User: The target is a nitrogen assimilation regulatory protein from Fundidesulfovibrio: MATAASNPPTVILADRNRHIRELLAREFAREGYAVKGCGLGREAALLAAAEGDILVVDGELPDMDAGRVVSEVRRVRPGLPVAVYAHEEDEARPCLGQPMVFYVPKRDDPAGLVKAVLEALRARPTGPAG

The starting binder is a nanobody: QVQLVESGGGLVQAGGSLRLSCAASGSISNIYLMGWYRQAPGKQRELVAAIMDTGTTYYADSVKGRFTISRDNAKNTVYLQMNSLKPGDTAVYYCNLIEVRGLKSYDYWGQGTQVTVSS

Predicted structure:
């Protein structure tokens, strides 16, 4: 028996800054989401391949750009929503030609990102839990 | 057809060690990701550890420093070395792998192996 009916939505969060990951995890938890965080793009590709309902990826990761992360994830999760969280849209540009990829600008207040994630999760195709 | 066979589970005292194995049989090509999940009674299934074809690994915070994942590509086998076991590690452990063929991916699961850690 899959326990999908009791699973909270899970955000895979890739940001090299641990403090930012912890801040965002608290904000997402207030909305009922679980967060799995990582600091590297290769870790993000692994986690998003294995689990999660949305990937939130920083446009500037130390080991690979967000476009490469998205390309790796799309090989195994073609319908996974991806939010590219960056100061400038140009950082997200390599990703934006792919479906279900959204640019979210970095601001001082995380509320915009939380809202974008909620909207992306509501927009995903509905289907049986499997 | 691909089948996954887990082995290595059992009963062990706290502080002890176990090594789980999961072998994939059948015709399988590009194994992209192999991993171990666990599920304790009344709890959700959780990812414990995973390893990509590139060698990148992941460990849940609750097992870091105690568990080690490895893979043998020639044998299509993944291992989980579990040291310093705690009663909280008691669960059914499931092997999972993701195969990629061209533009499609295939997700395979084992039947699970029980690990019980006594006080």
């Amino acid at each position: 028996m899959a326990t999908a009916a009791s699973n909270p939505p899970t955000v895979i969060l890739a940001d090299r800054n641990r403090h930012i990951r912890e801040l965002l995890a608290r904000e997402f938890a207030r909305e009922g989401y679980a967060v799995k965080g990582c600091g590297l793009g290769r870790e993000a590709a692994l986690l998003a391949a294995a689990e999660g309902d949305i990937l939130v990826v920083d446009g500037e990761l130390p080991d690979m750009d967000a476009g490469r992360v998205v390309s790796e994830v799309r090989r195994v999760r073609p319908g996974l929503p991806v939010a590219v969280y960056a100061h400038e849209e140009d950082e997200a540009r390599p990703c934006l030609g792919q479906p279900m990829v959204f640019y979210v600008p970095k601001r001082d207040d995380p509320a915009g990102l939380v809202k974008a994630v909620l909207e992306a999760l509501r927009a995903r195709p509905t289907g049986p839990a499997g | 057809q691909v089948q996954l066979v887990e082995s290595g589970g059992g009963l062990v005292q706290a502080g002890g060690s176990l090594r789980l194995s999961c072998a994939a049989s059948g015709s399988i090509s590009n194994i992209y990701l192999m991993g171990w999940y666990r599920q304790a009674p009344g709890k959700q299934r959780e990812l414990v550890a995973a390893i990509m074809d590139t060698g990148t690994t992941y460990y849940a915070d609750s097992v870091k420093g105690r568990f080690t994942i490895s893979r043998d590509n020639a044998k299509n086998t993944v291992y989980l070395q579990m040291n310093s076991l705690k009663p909280g590690d008691t669960a059914v452990y499931y092997c999972n792998l993701i195969e990629v063929r061209g533009l499609k991916s295939y997700d395979y699961w084992g039947q699970g192996t029980q690990v019980t850690v006594s006080s």

Where does it sit?

Reply: On a mostly helical surface, with target L46, L47, A49, A50 and V76 lying among charged residues such as R42, E72 and R75. Numbering runs sequentially along each chain, not by an antibody scheme. All structures and outcomes here are computed, not measured.

User: Binder T57 in CDR2 grazes target L46, and V100 in CDR3 grazes target R75 and V76. Can I order T57V with V100E without losing binding?

Reply: No, predicted binding drops. No reliable pose emerges. Glutamate may suit the nonpolar V76 poorly, but either swap could be responsible.

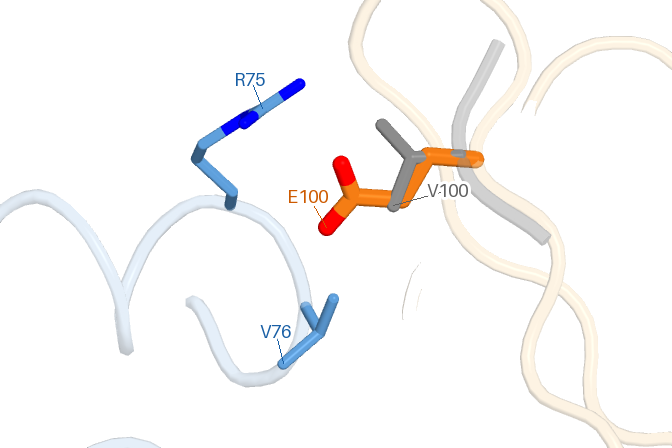
V100E overlaid on the earlier pose near R75 and V76, with the old side chain gray, the new one orange and target residues blue. Dashes in these pictures mark polar contacts in a single prediction; the text goes by what most predictions agree on, which may be fewer bonds.

User: Indicate whether V100A alone, at that same light contact, raises, lowers or preserves binding.

Reply: It lowers predicted binding. The pose is uncertain, and alanine is probably too short to reach the target.

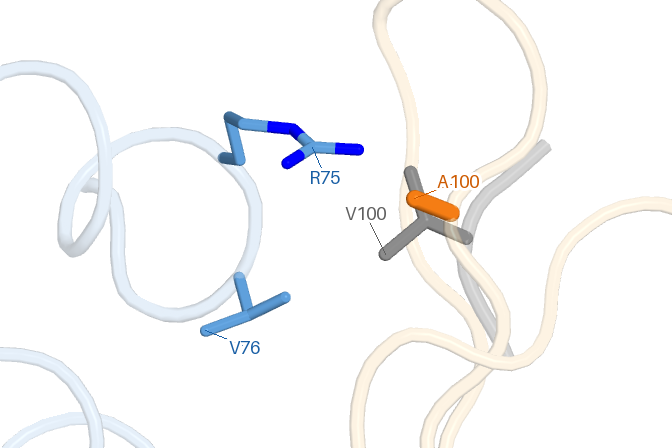
V100A beside target R75 and V76.

User: Binder D107 in CDR3 has no lasting contact. Does V100I with D107N bind more tightly than the start?

Reply: Yes, far more tightly by prediction, and this becomes the working design. I100 packs against target R75 and V76, while N107 remains unengaged. Isoleucine's extra carbon plausibly closes a gap, though D107N also removes a charge and may contribute.

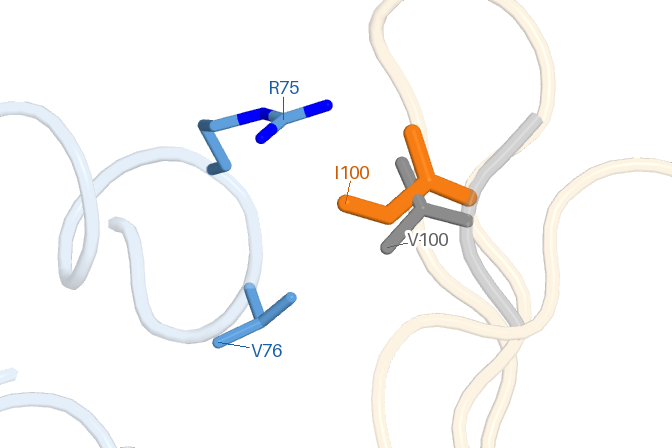
V100I beside target R75 and V76.

User: Binder Y58 in CDR2 rests on target L46 and L47, and I100 on R75 and V76. Is Y58L with I100W worth it?

Reply: Probably not; binding is predicted to fall sharply. There is no dependable pose. Leucine gives up a broad ring and tryptophan may crowd position 100, but their effects can't be separated.

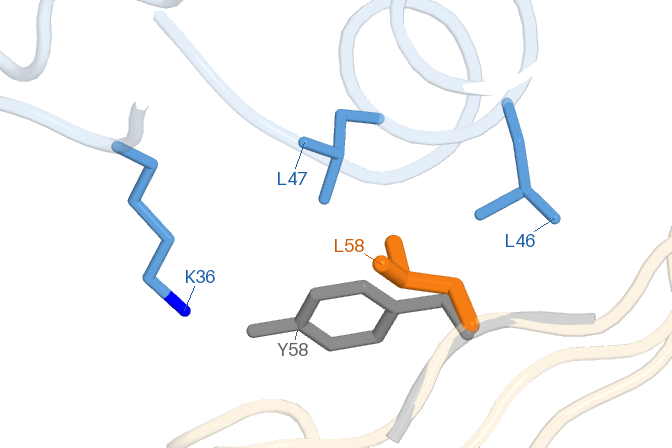
Y58L overlaid on the earlier pose near target K36, L46 and L47.

User: Binder I98 in CDR3 shares target V76 with I100. Does I98W with I100Q impair binding?

Reply: Yes, modelled binding is badly impaired. The pose shifts, with W98 only brushing target A49 and A50, and Q100 brushing R75 and V76. Binder D53 gains a salt bridge to R75, but binder Y32 loses its hydrogen bond to E72 and T56 leaves L46. The salt bridge apparently cannot replace close nonpolar packing.

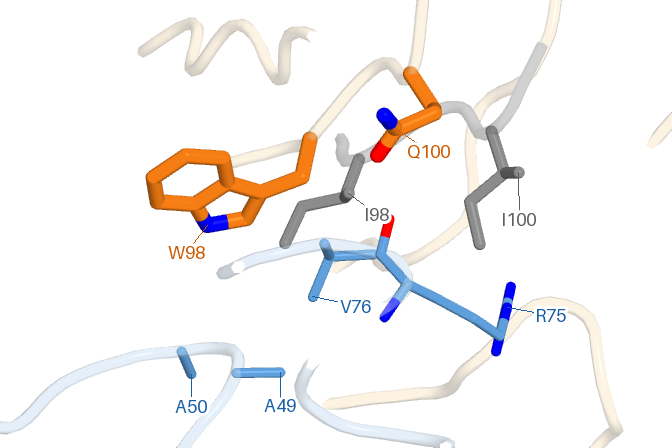
I98W and I100Q with target A49, A50, R75 and V76.

User: Is Y58F with I98L an upgrade, at binder positions touching target L46, L47 and V76?

Reply: No, a large predicted downgrade. Without a trustworthy pose, contacts can't explain it. Both swaps are conservative, so the lost hydroxyl or the altered branching may matter.

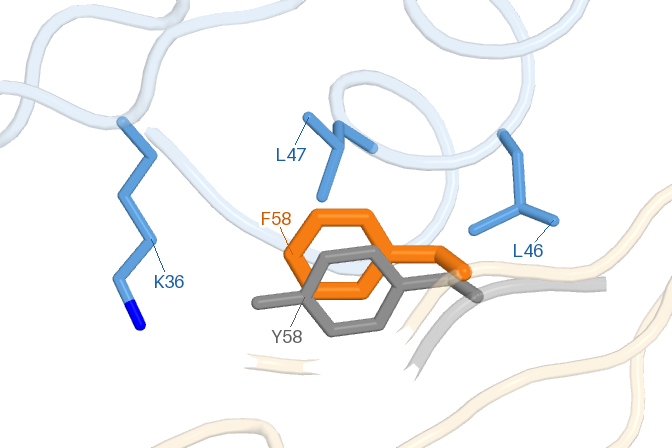
Y58F near target K36, L46 and L47.

User: Binder E99 has no stable contact, while I100 leans on target R75 and V76. Can I safely order E99Q with I100V?

Reply: No, binding likely drops steeply. Q99 stays unengaged and V100 only skims its partners. Binder Y32 gains contacts with R75 and the E72 backbone, while L33 leaves target A49. This fits a need for isoleucine's reach, although E99Q could contribute.

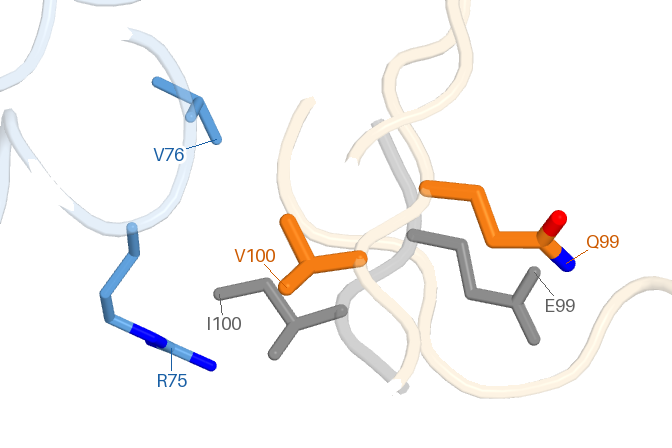
E99Q and I100V with target R75 and V76.

User: Binder T56 lies against target R42 and L46, and Y58 against L46 and L47. Which way does T56V with Y58D move binding?

Reply: It greatly lowers predicted binding. No convincing pose is found. A short, charged aspartate should cover leucines poorly, though T56V may also cost something.

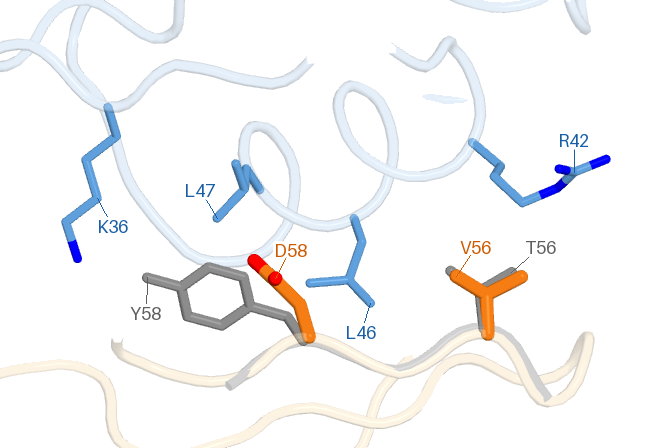
T56V and Y58D overlaid on the earlier pose near target K36, R42, L46 and L47.

User: Binder L103 in CDR3 makes no regular contact, and Y58 covers those leucines. Does Y58W with L103P bind more tightly than the working design?

Reply: Yes, more tightly in the prediction, so both swaps carry forward. W58 keeps the leucines and adds target K36, while binder Y32 picks up R75 and the E72 backbone. The wider ring may help, or P103, though it makes no steady contact, may stiffen the loop.

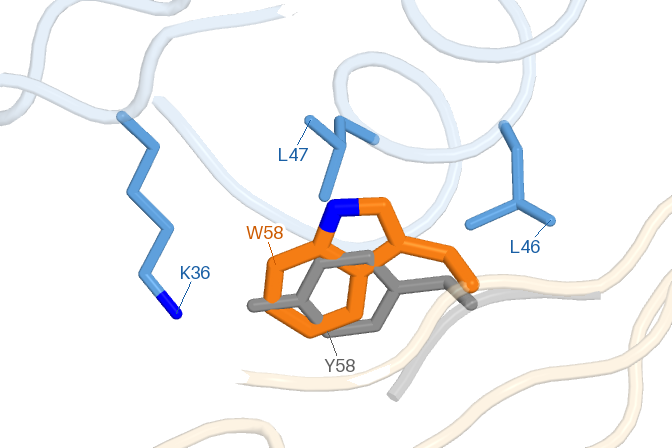
Y58W with target K36, L46 and L47.

User: Binder M52 in CDR2 touches target L46, and I98 touches V76. Thinking about M52F with I98F. Worth it?

Reply: Probably not; a large fall is predicted. The pose is unresolved. As with tryptophan earlier, a ring may fit position 98 badly, but neither swap is isolated.

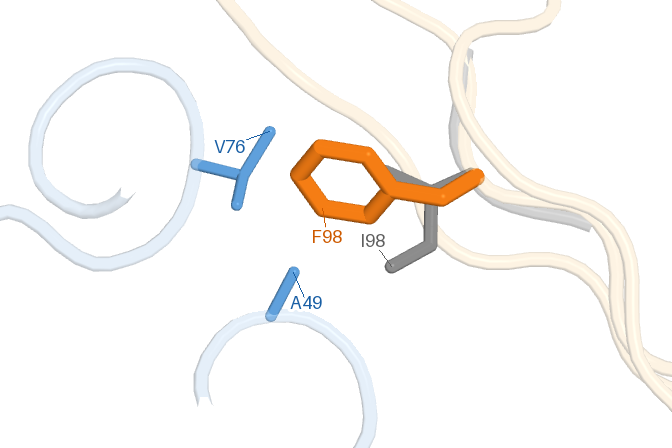
I98F overlaid on the earlier pose near target A49 and V76.

User: Binder Y32 in CDR1 hydrogen-bonds to target E72 and packs against R75 and V76. S105 in CDR3 touches V76. Does Y32K with S105N impair binding?

Reply: Yes, predicted binding is impaired. N105 hydrogen-bonds to the V76 backbone, but K32 loses the tyrosine's contacts and puts a positive charge beside R75. Repulsion and lost packing are the likely costs.

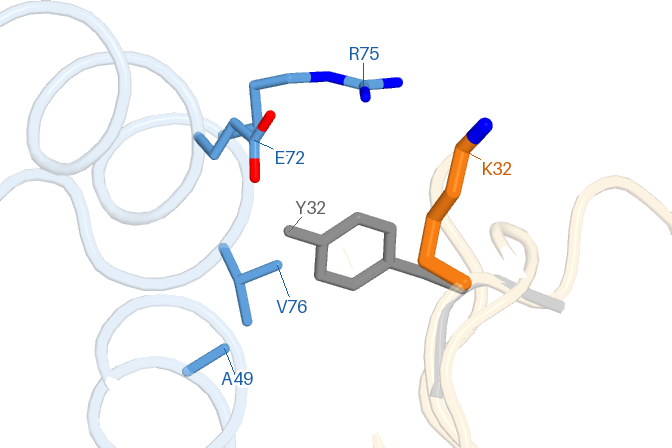
Y32K with target A49, E72, R75 and V76.

User: Binder M52 sits on target L46. Is M52Y an upgrade?

Reply: Yes, a predicted upgrade, and it joins the working design. Y52 keeps L46 and hydrogen-bonds to target R42, so a ring with a polar tip seems to suit this spot.

The pose also shifts. Binder framework residue Q44 bonds to the target V35 backbone and packs against K36, and the binder R45 backbone bonds to K36. Binder Y32 gives up its E72 bonds and L33 leaves A49, so the gain may reflect the whole rearrangement.

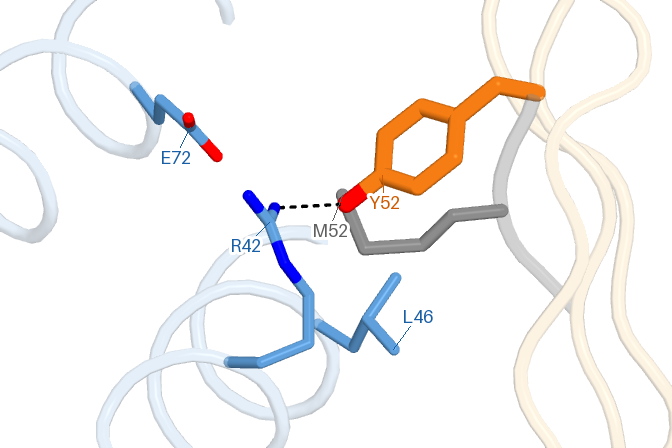
M52Y with target R42, L46 and E72.

User: Binder Y52 holds target R42 and L46, and I100 holds R75 and V76. Can I order Y52L with I100V without losing binding?

Reply: No, binding likely drops. L52 keeps L46 but cannot hydrogen-bond to R42, and V100 again makes only slight contact. The pose moves, losing the framework contacts with target V35 and K36. Regaining some of the starting contacts, including binder Y32's bond to E72, apparently doesn't compensate.

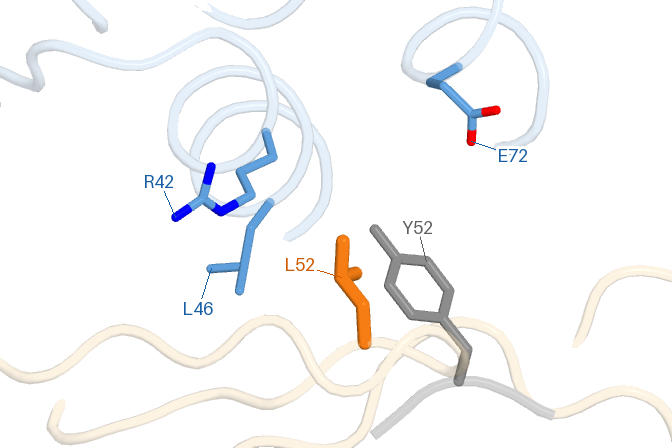
Y52L with target R42, L46 and E72.

User: Binder W58 now lies on target R42, E43 and L46, while S105 touches V76 and bonds to its backbone. Indicate what W58Y with S105A does to binding.

Reply: It roughly preserves predicted binding, and the working design stays. Y58 covers the same residues and adds a hydrogen bond to E43. A105 touches V76 without the bond, while binder Y52 loses its R42 bond and I98 leaves target A50. Gains and losses may cancel, and either ring seems workable at 58.

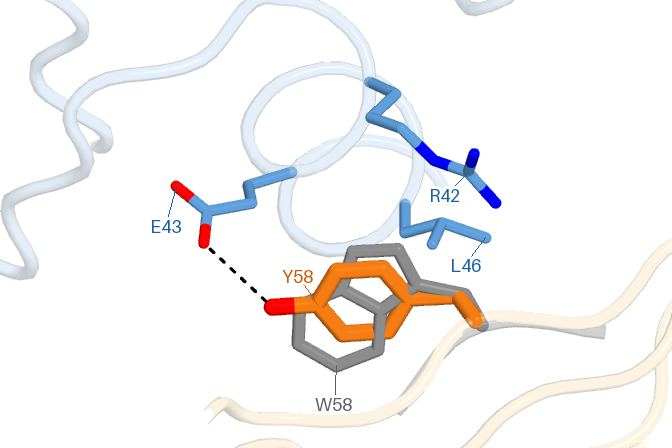
W58Y with target R42, E43 and L46.

User: Binder Y32 packs against target R75 and V76, and S105 meets V76 too. Does Y32W with S105T bind more tightly?

Reply: No, far less tightly by prediction. Both new residues keep the old contacts, but binder I98 loses V76. The added bulk may displace it, though the contacts hardly explain so large a drop.

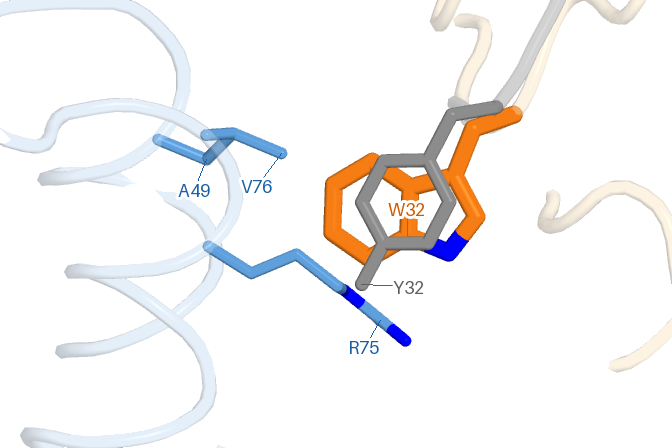
Y32W with target A49, R75 and V76.

User: Binder L33 in CDR1 rests on target L46. Is L33S worth it?

Reply: Probably not; binding is predicted to fall heavily. S33 makes no lasting contact, and binder I100 slips off R75. This lone swap suggests that leucine both covers L46 and helps seat CDR3.

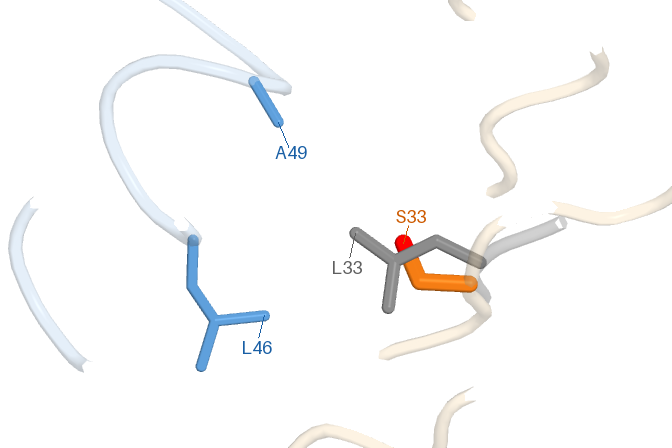
L33S with target L46 and A49.

User: Binder Y52 meets target R42 and L46, and I98 spans target A49, A50 and V76. Does Y52R with I98V impair binding?

Reply: Yes, severely in the prediction. No credible pose remains. Arginine could be repelled by R42, and valine may underfill the nonpolar patch.

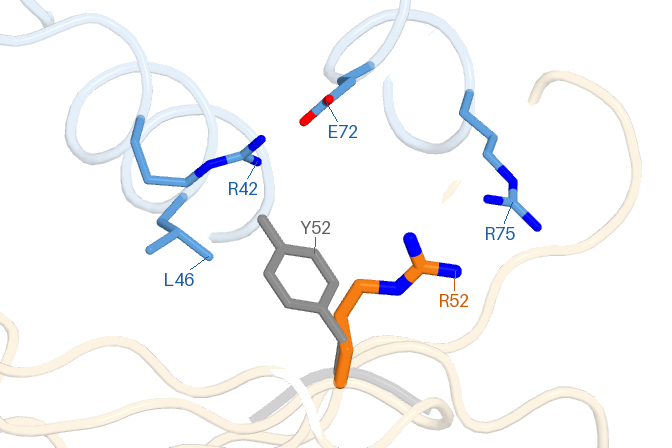
Y52R overlaid on the earlier pose near target R42, L46, E72 and R75.

User: Which design comes out best overall?

Reply: The one carrying M52Y, Y58W, V100I, L103P and D107N: QVQLVESGGGLVQAGGSLRLSCAASGSISNIYLMGWYRQAPGKQRELVAAIYDTGTTWYADSVKGRFTISRDNAKNTVYLQMNSLKPGDTAVYYCNLIEIRGPKSYNYWGQGTQVTVSS

It is predicted to bind far better than the start, with a confidently modelled interface.

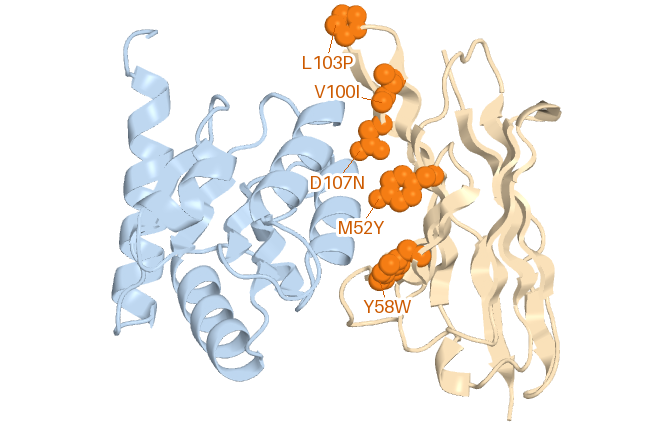
The final complex, with the target pale blue, the binder pale orange and changed side chains as orange spheres.

User: So what does this target want from a binder?

Reply: The predictions favor well-fitted cover of two nonpolar patches. Around target L46, they favor binder leucine at 33, tyrosine at 52 within reach of R42, and tryptophan or tyrosine at 58. Around target R75 and V76, they favor isoleucine at 98 and 100, tyrosine at 32 and a small residue at 105. At the edges, binder Q44 and R45 engage target V35, K36 and E51, and N107 bonds to the target A50 backbone.

They disfavor shrinking binder 33 or 100, the best-isolated warnings. From paired swaps, and so less certainly, they also disfavor replacing I98, putting bulky or polar residues at 100, dropping the ring at 58, and placing positive charges beside target R42 or R75.